# Shaping a nanobody against 7,8-dihydroneopterin aldolase

The target, bacterial 7,8-dihydroneopterin aldolase: MRARRGADGGPGYRGAVTVTVELYGLEVAGAHGVEEEERRRPQPFLYDLWLEVPDAATSDRLEATVDYRDVVSCVQEVSAGRQFQLLEAMAAAVADALVDGFELEAARVRVRKPSVRLEASVEWTAATVERRRP

The starting binder, a 118-residue nanobody: EVQLVESGGGLVQPGGSLRLSCTASGMIGVIIRMGWYRQAPGNQRELAATINKNGSTRYADSVKGRFTISRDKNTVYLQMNSLKPEDTAVYYCHLMLLGDDGRVNNYWGQGTQVTVSS

Folding the sequences together gives this model.
């Protein structure tokens, strides 16, 4: 039996309050990239997360909140569990895992690649994916 | 198929102790978190305690200092001391698993009854 999804309001209920829990700059080393040489050893990637949690999360109850330590563990394991070529795929995989694992209303995930080299000065490139609970 | 087998529930007097165990089997993937949730009649299921893959634990305020969660491989334990009538509930084992397909799934045991009554 899967964990119960967030609840909608009943009769007379005002619309659900959406809370976004945020985590920025989670650094996870991973052997990802389009070129095979990039995948030979880990390089740093930064994850930025926007997690929309169910209305119950505003109740100041432990079971209604997301534990950042579990979120970090999940992101780390998704990264470690396969090699990705594209930032888009990395962001999508993390977003899917977070929405399903933590019963979120939505997860928006940005993966930043700071070690990119381009003809111009660029601090990083990134891809952002948002998954919403179906 | 993933299966969770719980044991250790029962009837105990106030102040007593019980030790719950839950063994997970049939898994392919990485355990992100295991834990115990409980549901008293008329209430929603609520967190009691969790332990993640790195050993970090989390407890509901109502059980802190009385309950201790621990894990040995695929088995999670809940040591429940100084039990009170309000601890009476069905206790469900919970597993959060990152499968080899890259998906995260949550699994629940069938539940074990804990009754604290004189």
């Amino acid at each position: 039996m899967r964990a119960r999804r967030g609840a909608d309001g009943g009769p007379g209920y005002r619309g659900a309050v959406t809370v976004t829990v945020e985590l920025y700059g989670l650094e996870v080393a991973g052997a990802h990239g389009v070129e095979e040489e990039e995948r030979r050893r880990p390089q740093p990637f930064l994850y930025d997360l926007w997690l929309e949690v169910p209305d119950a999360a505003t109740s100041d109850r432990l079971e209604a909140t997301v534990d950042y330590r579990d979120v970090v563990s999940c992101v780390q394991e998704v990264s470690a569990g396969r090699q990705f070529q594209l930032l888009e795929a990395m962001a999508a995989a993390v977003a899917d895992a977070l929405v399903d694992g933590f019963e979120l209303e939505a997860a928006r995930v940005r993966v930043r690649k700071p070690s990119v080299r381009l003809e111009a000065s660029v601090e990083w490139t990134a891809a952002t994916v948002e998954r919403r609970r179906p | 198929e993933v299966q969770l087998v719980e044991s250790g529930g029962g009837l105990v007097q106030p102040g007593g102790s019980l030790r719950l165990s839950c063994t997970a089997s049939g898994m392919i993937g990485v355990i992100i978190r295991m834990g115990w949730y409980r549901q008293a009649p008329g209430n929603q299921r609520e967190l009691a305690a969790t332990i993640n893959k790195n050993g970090s634990t989390r407890y509901a305020d109502s059980v802190k200092g009385r309950f201790t969660i621990s894990r040995d491989k695929n088995t999670v334990y809940l040591q429940m001391n100084s039990l009170k009538p309000e601890d009476t509930a069905v206790y469900y084992c919970h597993l959060m698993l990152l499968g080899d397909d890259g998906r995260v799934n949550n699994y629940w045991g069938q539940g074990t009854q804990v009754t604290v009554s004189s």

The site was largely helical. One stretch of the target, Leu62 to Val78, mixed charged and polar residues with nonpolar ones such as Cys74. Another offered Ala97, Asp100, Gly101 and Phe102. The binder's CDR1 and CDR2 met the first stretch, while CDR3 reached from Glu77 and Val78 across the second.

All structures and binding effects here were computed predictions, not measurements. Numbering is sequential along each chain, not by an antibody scheme. Each step made substitutions in the working design, the best binder up to that point.

## 1. Arg33Lys

Following Arg33Lys in CDR1, the complex showed improved predicted binding. Lysine kept arginine's salt bridge to target Asp70 and also settled against that residue, suggesting that the slimmer cation fitted better. Binder Asn54 gained a hydrogen bond to target Gln76. The substitution was kept.

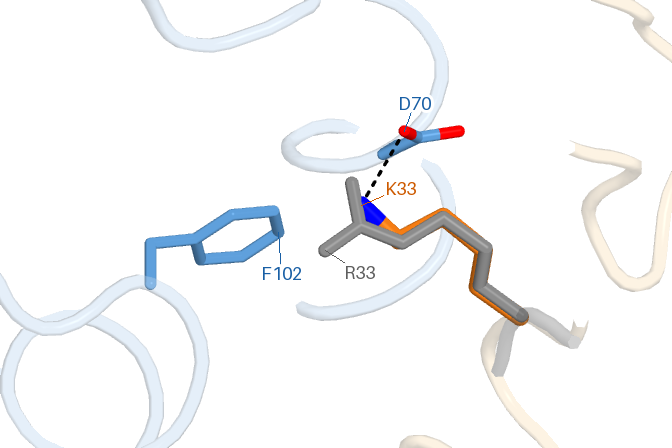
Arg33Lys beside target Asp70 and Phe102, with the old side chain gray, the new one orange and target residues blue. Each close-up shows one of several predicted models, with close polar atoms joined by dashes; some don't hold up in repeat predictions, and the text doesn't count them.

## 2. Asn106His

In silico, the Asn106His variant's affinity declined relative to the working design. In CDR3, asparagine had hydrogen-bonded to the target backbone at Asp100 and Gly101. Histidine reached only Gly101, which may explain the decline. Binder Ile32 also traded target Cys74 for Ser73. Asn106 stayed.

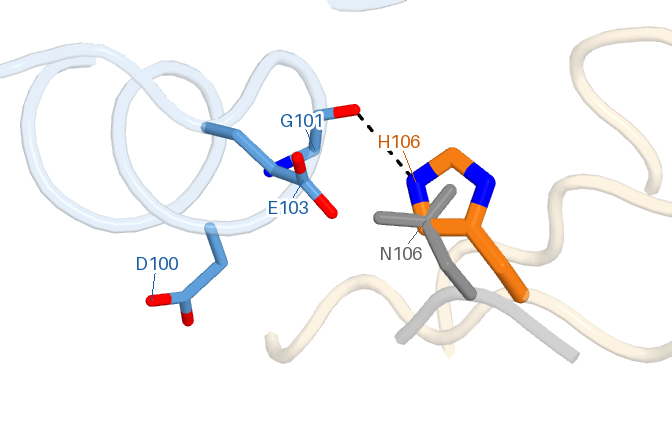
Asn106His with target Asp100, Gly101 and Glu103.

## 3. Ser56Asp, Arg58Gly, Met96Trp

Together, Ser56Asp, Arg58Gly and Met96Trp seemed to hurt predicted binding badly, and were discarded. Asp56 still met target Arg69, but Gly58 gave up arginine's contacts with target Leu62 and Asp67. In CDR3, Trp96 retained methionine's contacts with target Gly101 and Phe102, added Asp70 and hydrogen-bonded to the Gly101 backbone.

The pose shifted, however, pulling binder Ile32 from target Glu77 and breaking binder Asn54's hydrogen bond to target Ser73. Either the added bulk or the lost arginine could have contributed.

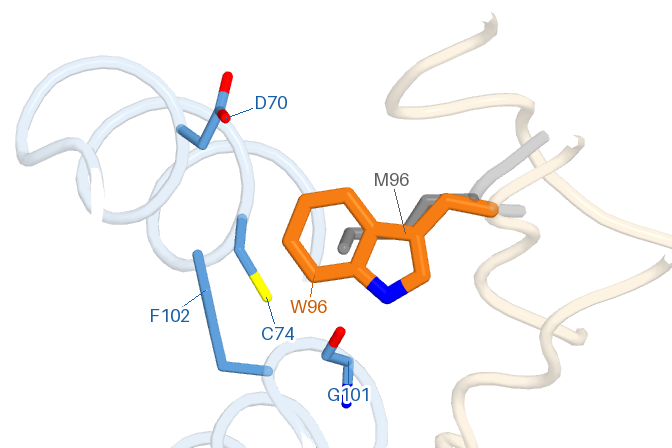
Met96Trp with target Asp70, Cys74, Gly101 and Phe102.

## 4. Arg58Trp, Asn106Phe

Following Arg58Trp and Asn106Phe, modelled binding was severely impaired, and the pair was dropped. The original residues had hydrogen-bonded to the target backbone, Arg58 at Leu62 and Asn106 at Asp100 and Gly101. Phenylalanine's ring cannot do that, but the variant had no reliable placement from which to assign blame.

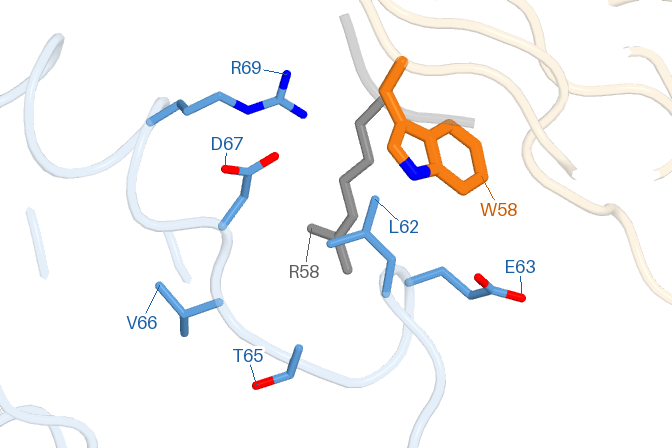
Arg58Trp with target Leu62, Glu63, Asp67 and Arg69.

## 5. Arg58Thr, Tyr59Met, Met96Tyr

The computed affinity of the Arg58Thr, Tyr59Met and Met96Tyr variant fell far below the working design's. Tyr59 had only grazed target Leu62, whereas Arg58 had bonded to its backbone and Met96 had rested against target Gly101 and Phe102. An aromatic at 96 again accompanied a large loss, though again alongside a change at 58. No trustworthy pose emerged, and nothing was kept.

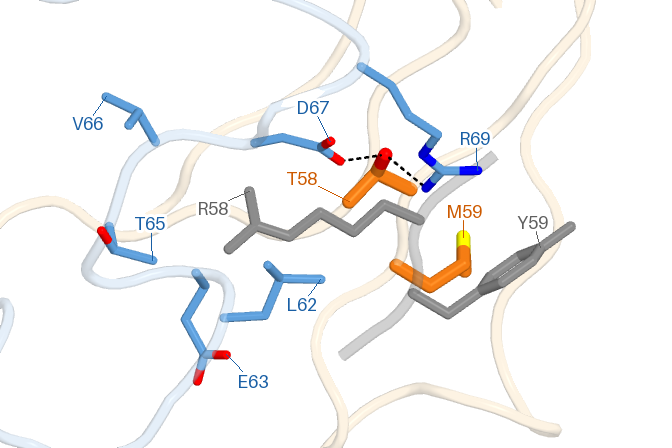
Arg58Thr and Tyr59Met with target Leu62, Glu63, Asp67 and Arg69.

## 6. Lys53Ser, Ser56Asn

The CDR2 substitutions Lys53Ser and Ser56Asn seemed to help predicted binding. Lys53 had been lying against target Glu77, whereas serine hydrogen-bonded to it. Asn56 met target Arg69 as serine had. Binder Asn52 gained contact with target Ser73, and framework Glu46 no longer sat near the like-charged target Glu63. A short donor plausibly suited the helix surface, although neither substitution was tested alone. Both were carried forward.

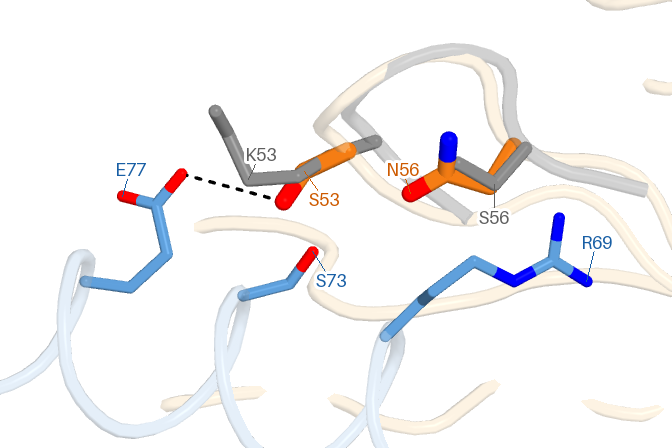
Lys53Ser and Ser56Asn with target Arg69, Ser73 and Glu77.

## 7. Asn56Met, Arg58Ile, Leu98Pro

Following Asn56Met, Arg58Ile and Leu98Pro, predicted binding was much weaker, so all were set aside. Asn56 had touched target Arg69, Arg58 had bonded to the target backbone at Leu62 and Thr65, and binder Leu98 had covered target Glu77 and Val78. Proline might have distorted CDR3, but the pose was too uncertain to tell.

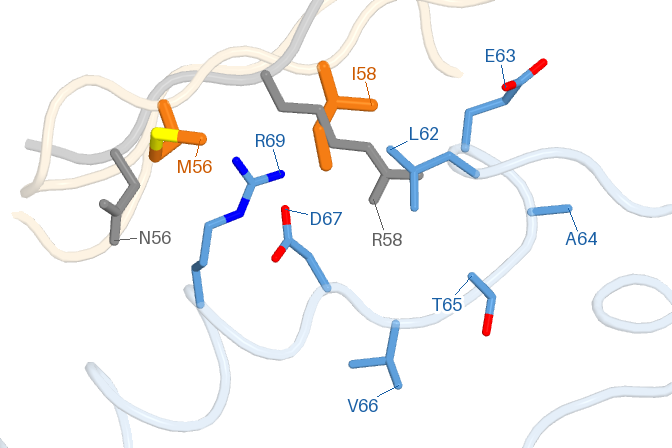
Asn56Met and Arg58Ile with target Leu62, Thr65, Asp67 and Arg69.

## 8. Leu98Phe, Asn106Tyr

In silico, affinity dropped steeply with Leu98Phe and Asn106Tyr, and neither was retained. Rings replaced the leucine beside target Glu77 and Val78 and the asparagine bonded to the target backbone at Asp100 and Gly101. Crowding of CDR3 was possible, though no dependable complex was available to show it.

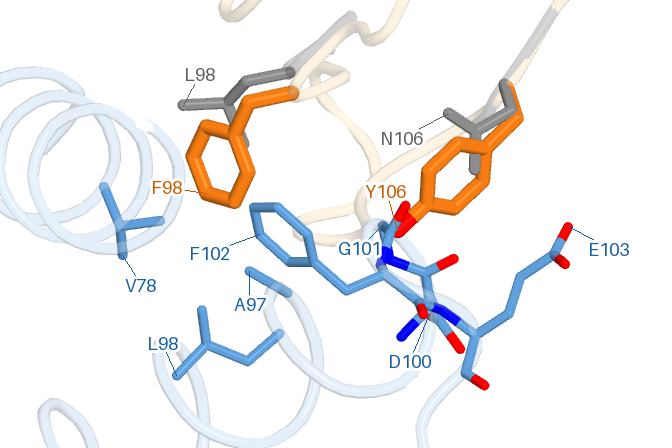
Leu98Phe and Asn106Tyr, laid onto the earlier design's pose, with target Val78, Asp100, Gly101 and Phe102.

## 9. Val30Ser, Gly99Asn, Asn106His

The combination of Val30Ser, Gly99Asn and Asn106His appeared to help modelled binding and became the working design. In CDR1, Ser30 replaced valine's nonpolar contact with a hydrogen bond to target Glu77. Position 99 had no lasting target contact before or after. His106 lay against target Gly101 and bonded to its backbone, without asparagine's bond to Asp100.

Binder Val104 now touched target Asp100 and bonded to it through the backbone, while binder Ser53 gained a bond to target Ser73. Since histidine alone had hurt in step 2, the gain probably depended on its companions or the changed background.

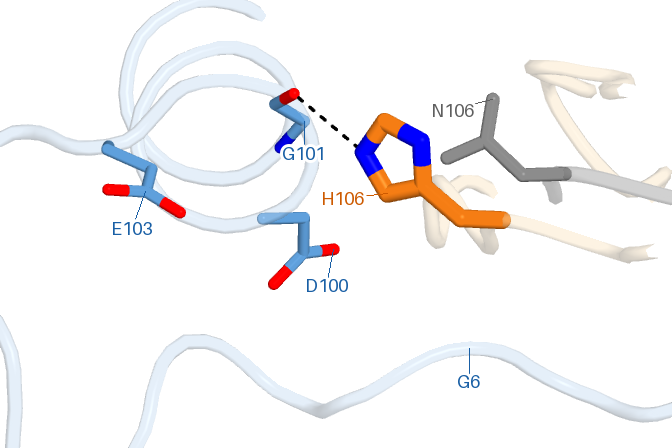
Asn106His with target Gly6, Asp100, Gly101 and Glu103.

## 10. Ile32Val

Following Ile32Val in CDR1, predicted binding was essentially unchanged. Valine touched target Ser73, Cys74 and Glu77 just as isoleucine had, so the extra carbon apparently mattered little. With no gain, Ile32 stayed.

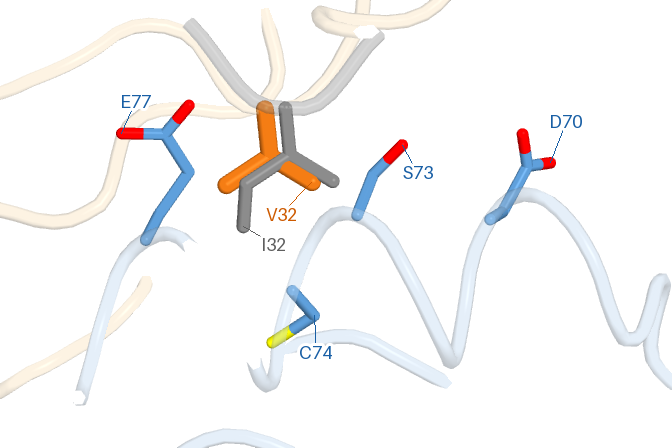
Ile32Val with target Asp70, Ser73, Cys74 and Glu77.

## 11. Arg58Tyr

The Arg58Tyr variant's computed affinity was on par with the working design's. Tyrosine lost arginine's contact and backbone hydrogen bond with target Leu62 and merely brushed target Arg69. Arginine was retained, but it was apparently dispensable here, which cautioned against blaming earlier losses on its removal alone.

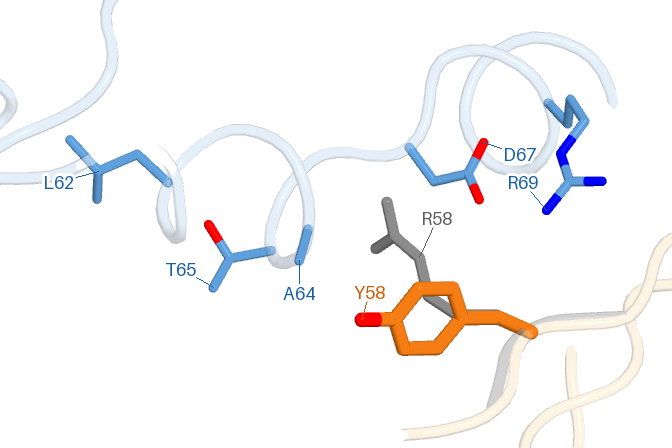
Arg58Tyr with target Leu62, Asp67 and Arg69.

## 12. Ser53His, Tyr107Trp

Ser53His with Tyr107Trp seemed to hurt predicted binding, and was not kept. Histidine preserved serine's hydrogen bonds to target Ser73 and Glu77, added Gln76, and pressed against these residues. Binder Ile32 gained a backbone bond to target Ser73, while binder Asn54 lost its bond there. Neither residue at 107 engaged the target steadily. The richer contacts did not explain the decline, though the ring may have disturbed its neighbours.

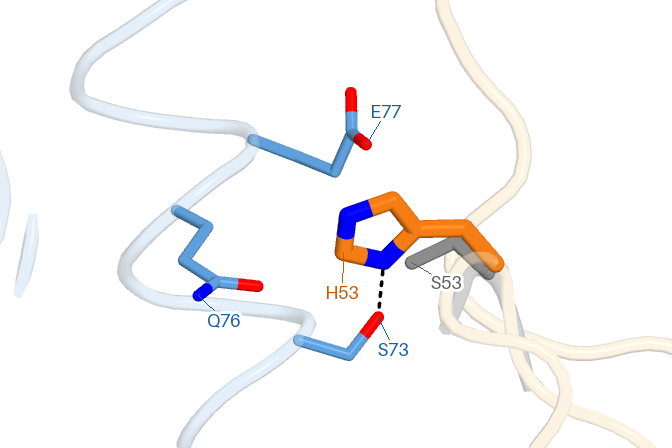
Ser53His with target Ser73, Gln76 and Glu77.

## 13. Ser30Ile, Lys33Arg, Arg58Phe

Following Ser30Ile, Lys33Arg and Arg58Phe, modelled binding was impaired, and the set was dropped. Ile30 touched target Glu77 without serine's hydrogen bond. Arg33 kept the salt bridge to target Asp70 but lacked lysine's close fit. Phe58 lay against target Leu62 and Glu63 with no backbone bond. Given steps 1 and 11, the CDR1 substitutions were the likelier causes.

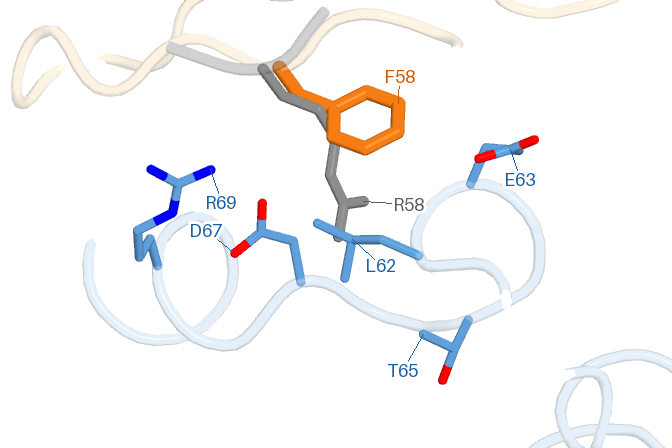
Arg58Phe with target Leu62, Glu63, Asp67 and Arg69.

## 14. Leu98Thr, His106Phe

In silico, the Leu98Thr and His106Phe variant's affinity declined, so the working design stood. The shorter threonine still touched target Glu77 but lost Val78. Phenylalanine stayed against target Gly101 without histidine's backbone bond. These losses apparently outweighed new contacts elsewhere, including binder Arg103 against target Asp96.

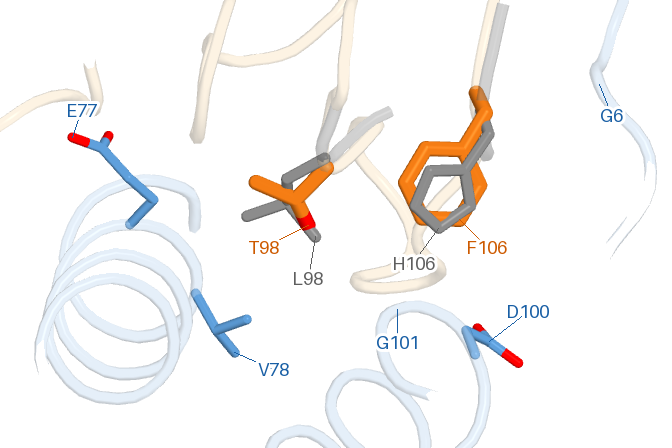
Leu98Thr and His106Phe with target Glu77, Val78, Asp100 and Gly101.

## 15. Asn56Asp, Tyr107Phe

Asn56Asp with Tyr107Phe seemed to do little to predicted binding. Aspartate touched target Arg69 as asparagine had, forming no salt bridge despite the opposite charges. Position 107 still had no persistent target contact. Neither was adopted.

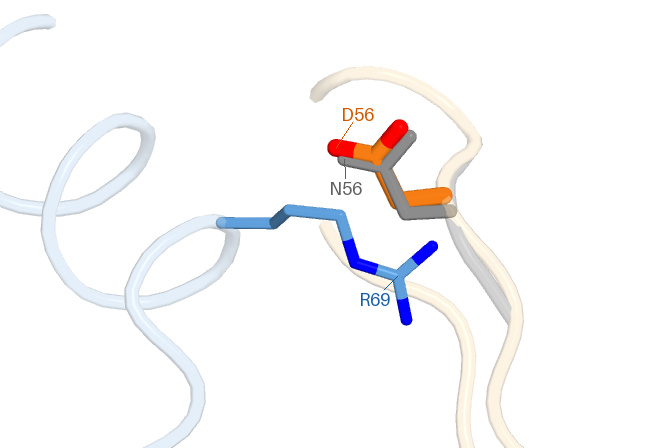
Asn56Asp with target Arg69.

## 16. Ser30Val, Val104Lys

Following Ser30Val and Val104Lys, predicted binding was greatly impaired, and the variant was discarded without a credible pose. Valine removed the hydroxyl that had bonded to target Glu77. Lysine put a long, charged chain where Val104 had nestled against target Ala97, Asp100 and Gly101. Earlier designs had accommodated Val30, making lysine the stronger suspect.

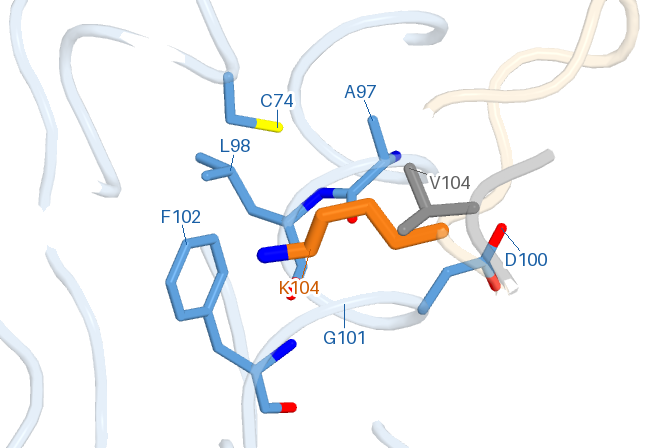
Ser30Val and Val104Lys variant laid onto the earlier design's pose, showing Val104Lys with target Ala97, Asp100, Gly101 and Phe102.

## 17. Ser53Lys, Asn54Asp, Leu98Ile

Computed affinity declined with Ser53Lys, Asn54Asp and Leu98Ile, and none was kept. Lys53 formed a salt bridge with target Glu77 and a hydrogen bond to Gln76, but lost serine's bond to Ser73. Asp54 kept asparagine's bond to target Ser73 and lost Gln76, while binder Asn52 lost contact with Ser73. Ile98 preserved leucine's contacts with target Glu77 and Val78, so the rearranged CDR2 network was the likelier cause.

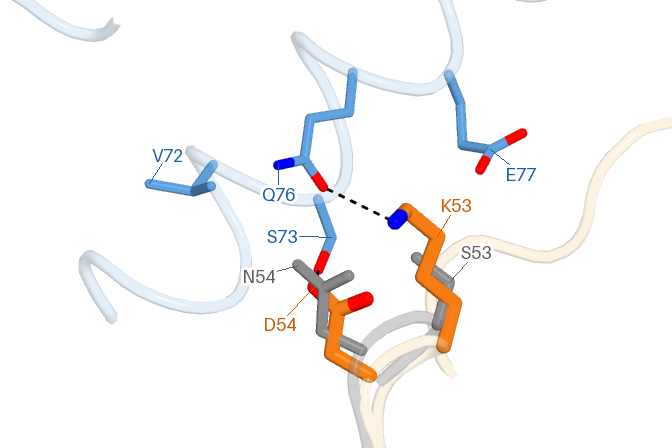
Ser53Lys and Asn54Asp with target Val72, Ser73, Gln76 and Glu77.

## What the predictions favor

The best design came from step 9 and carried Val30Ser, Arg33Lys, Lys53Ser, Ser56Asn, Gly99Asn and Asn106His. Its interface was confidently modelled, and its predicted binding far exceeded the starting binder's.

Its sequence: EVQLVESGGGLVQPGGSLRLSCTASGMIGSIIKMGWYRQAPGNQRELAATINSNGNTRYADSVKGRFTISRDKNTVYLQMNSLKPEDTAVYYCHLMLLNDDGRVNHYWGQGTQVTVSS

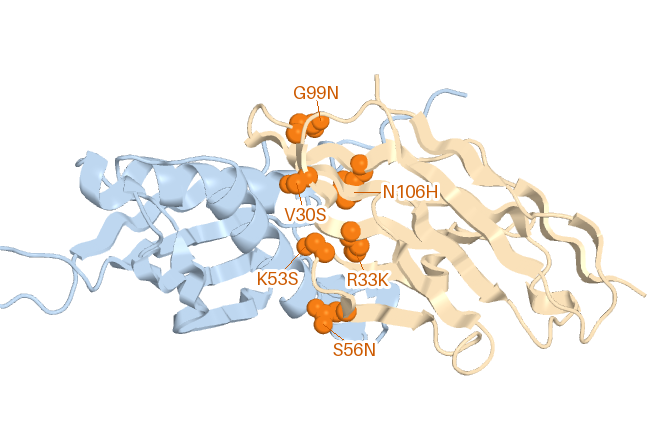
The final complex, with the target pale blue, the binder pale orange and side chains differing from the start as orange spheres.

Along the target's Asp70 to Glu77 stretch, the predictions favored lysine at binder position 33 for Asp70, the only gain traced to a single substitution. They also favored small, neutral hydrogen-bonding residues: serines at 30 and 53 for Glu77, and asparagines at 52 and 54 around Asp70, Ser73 and Gln76. Isoleucine or valine served at 32, over target Cys74.

In CDR3, they favored moderate nonpolar side chains: Met96 against target Gly101 and Phe102, Leu98 reaching target Val78, and Val104 against target Ala97. Position 106 appeared to need a compact donor for the target Gly101 backbone, with histidine's value depending on context. Positions 56, 58 and 107 tolerated some substitutions.

The choices to avoid, all inferred from combined substitutions, were aromatics at 96, a ring or threonine at 98, phenylalanine or tyrosine at 106, lysine at 104, and larger residues at 30 or 53.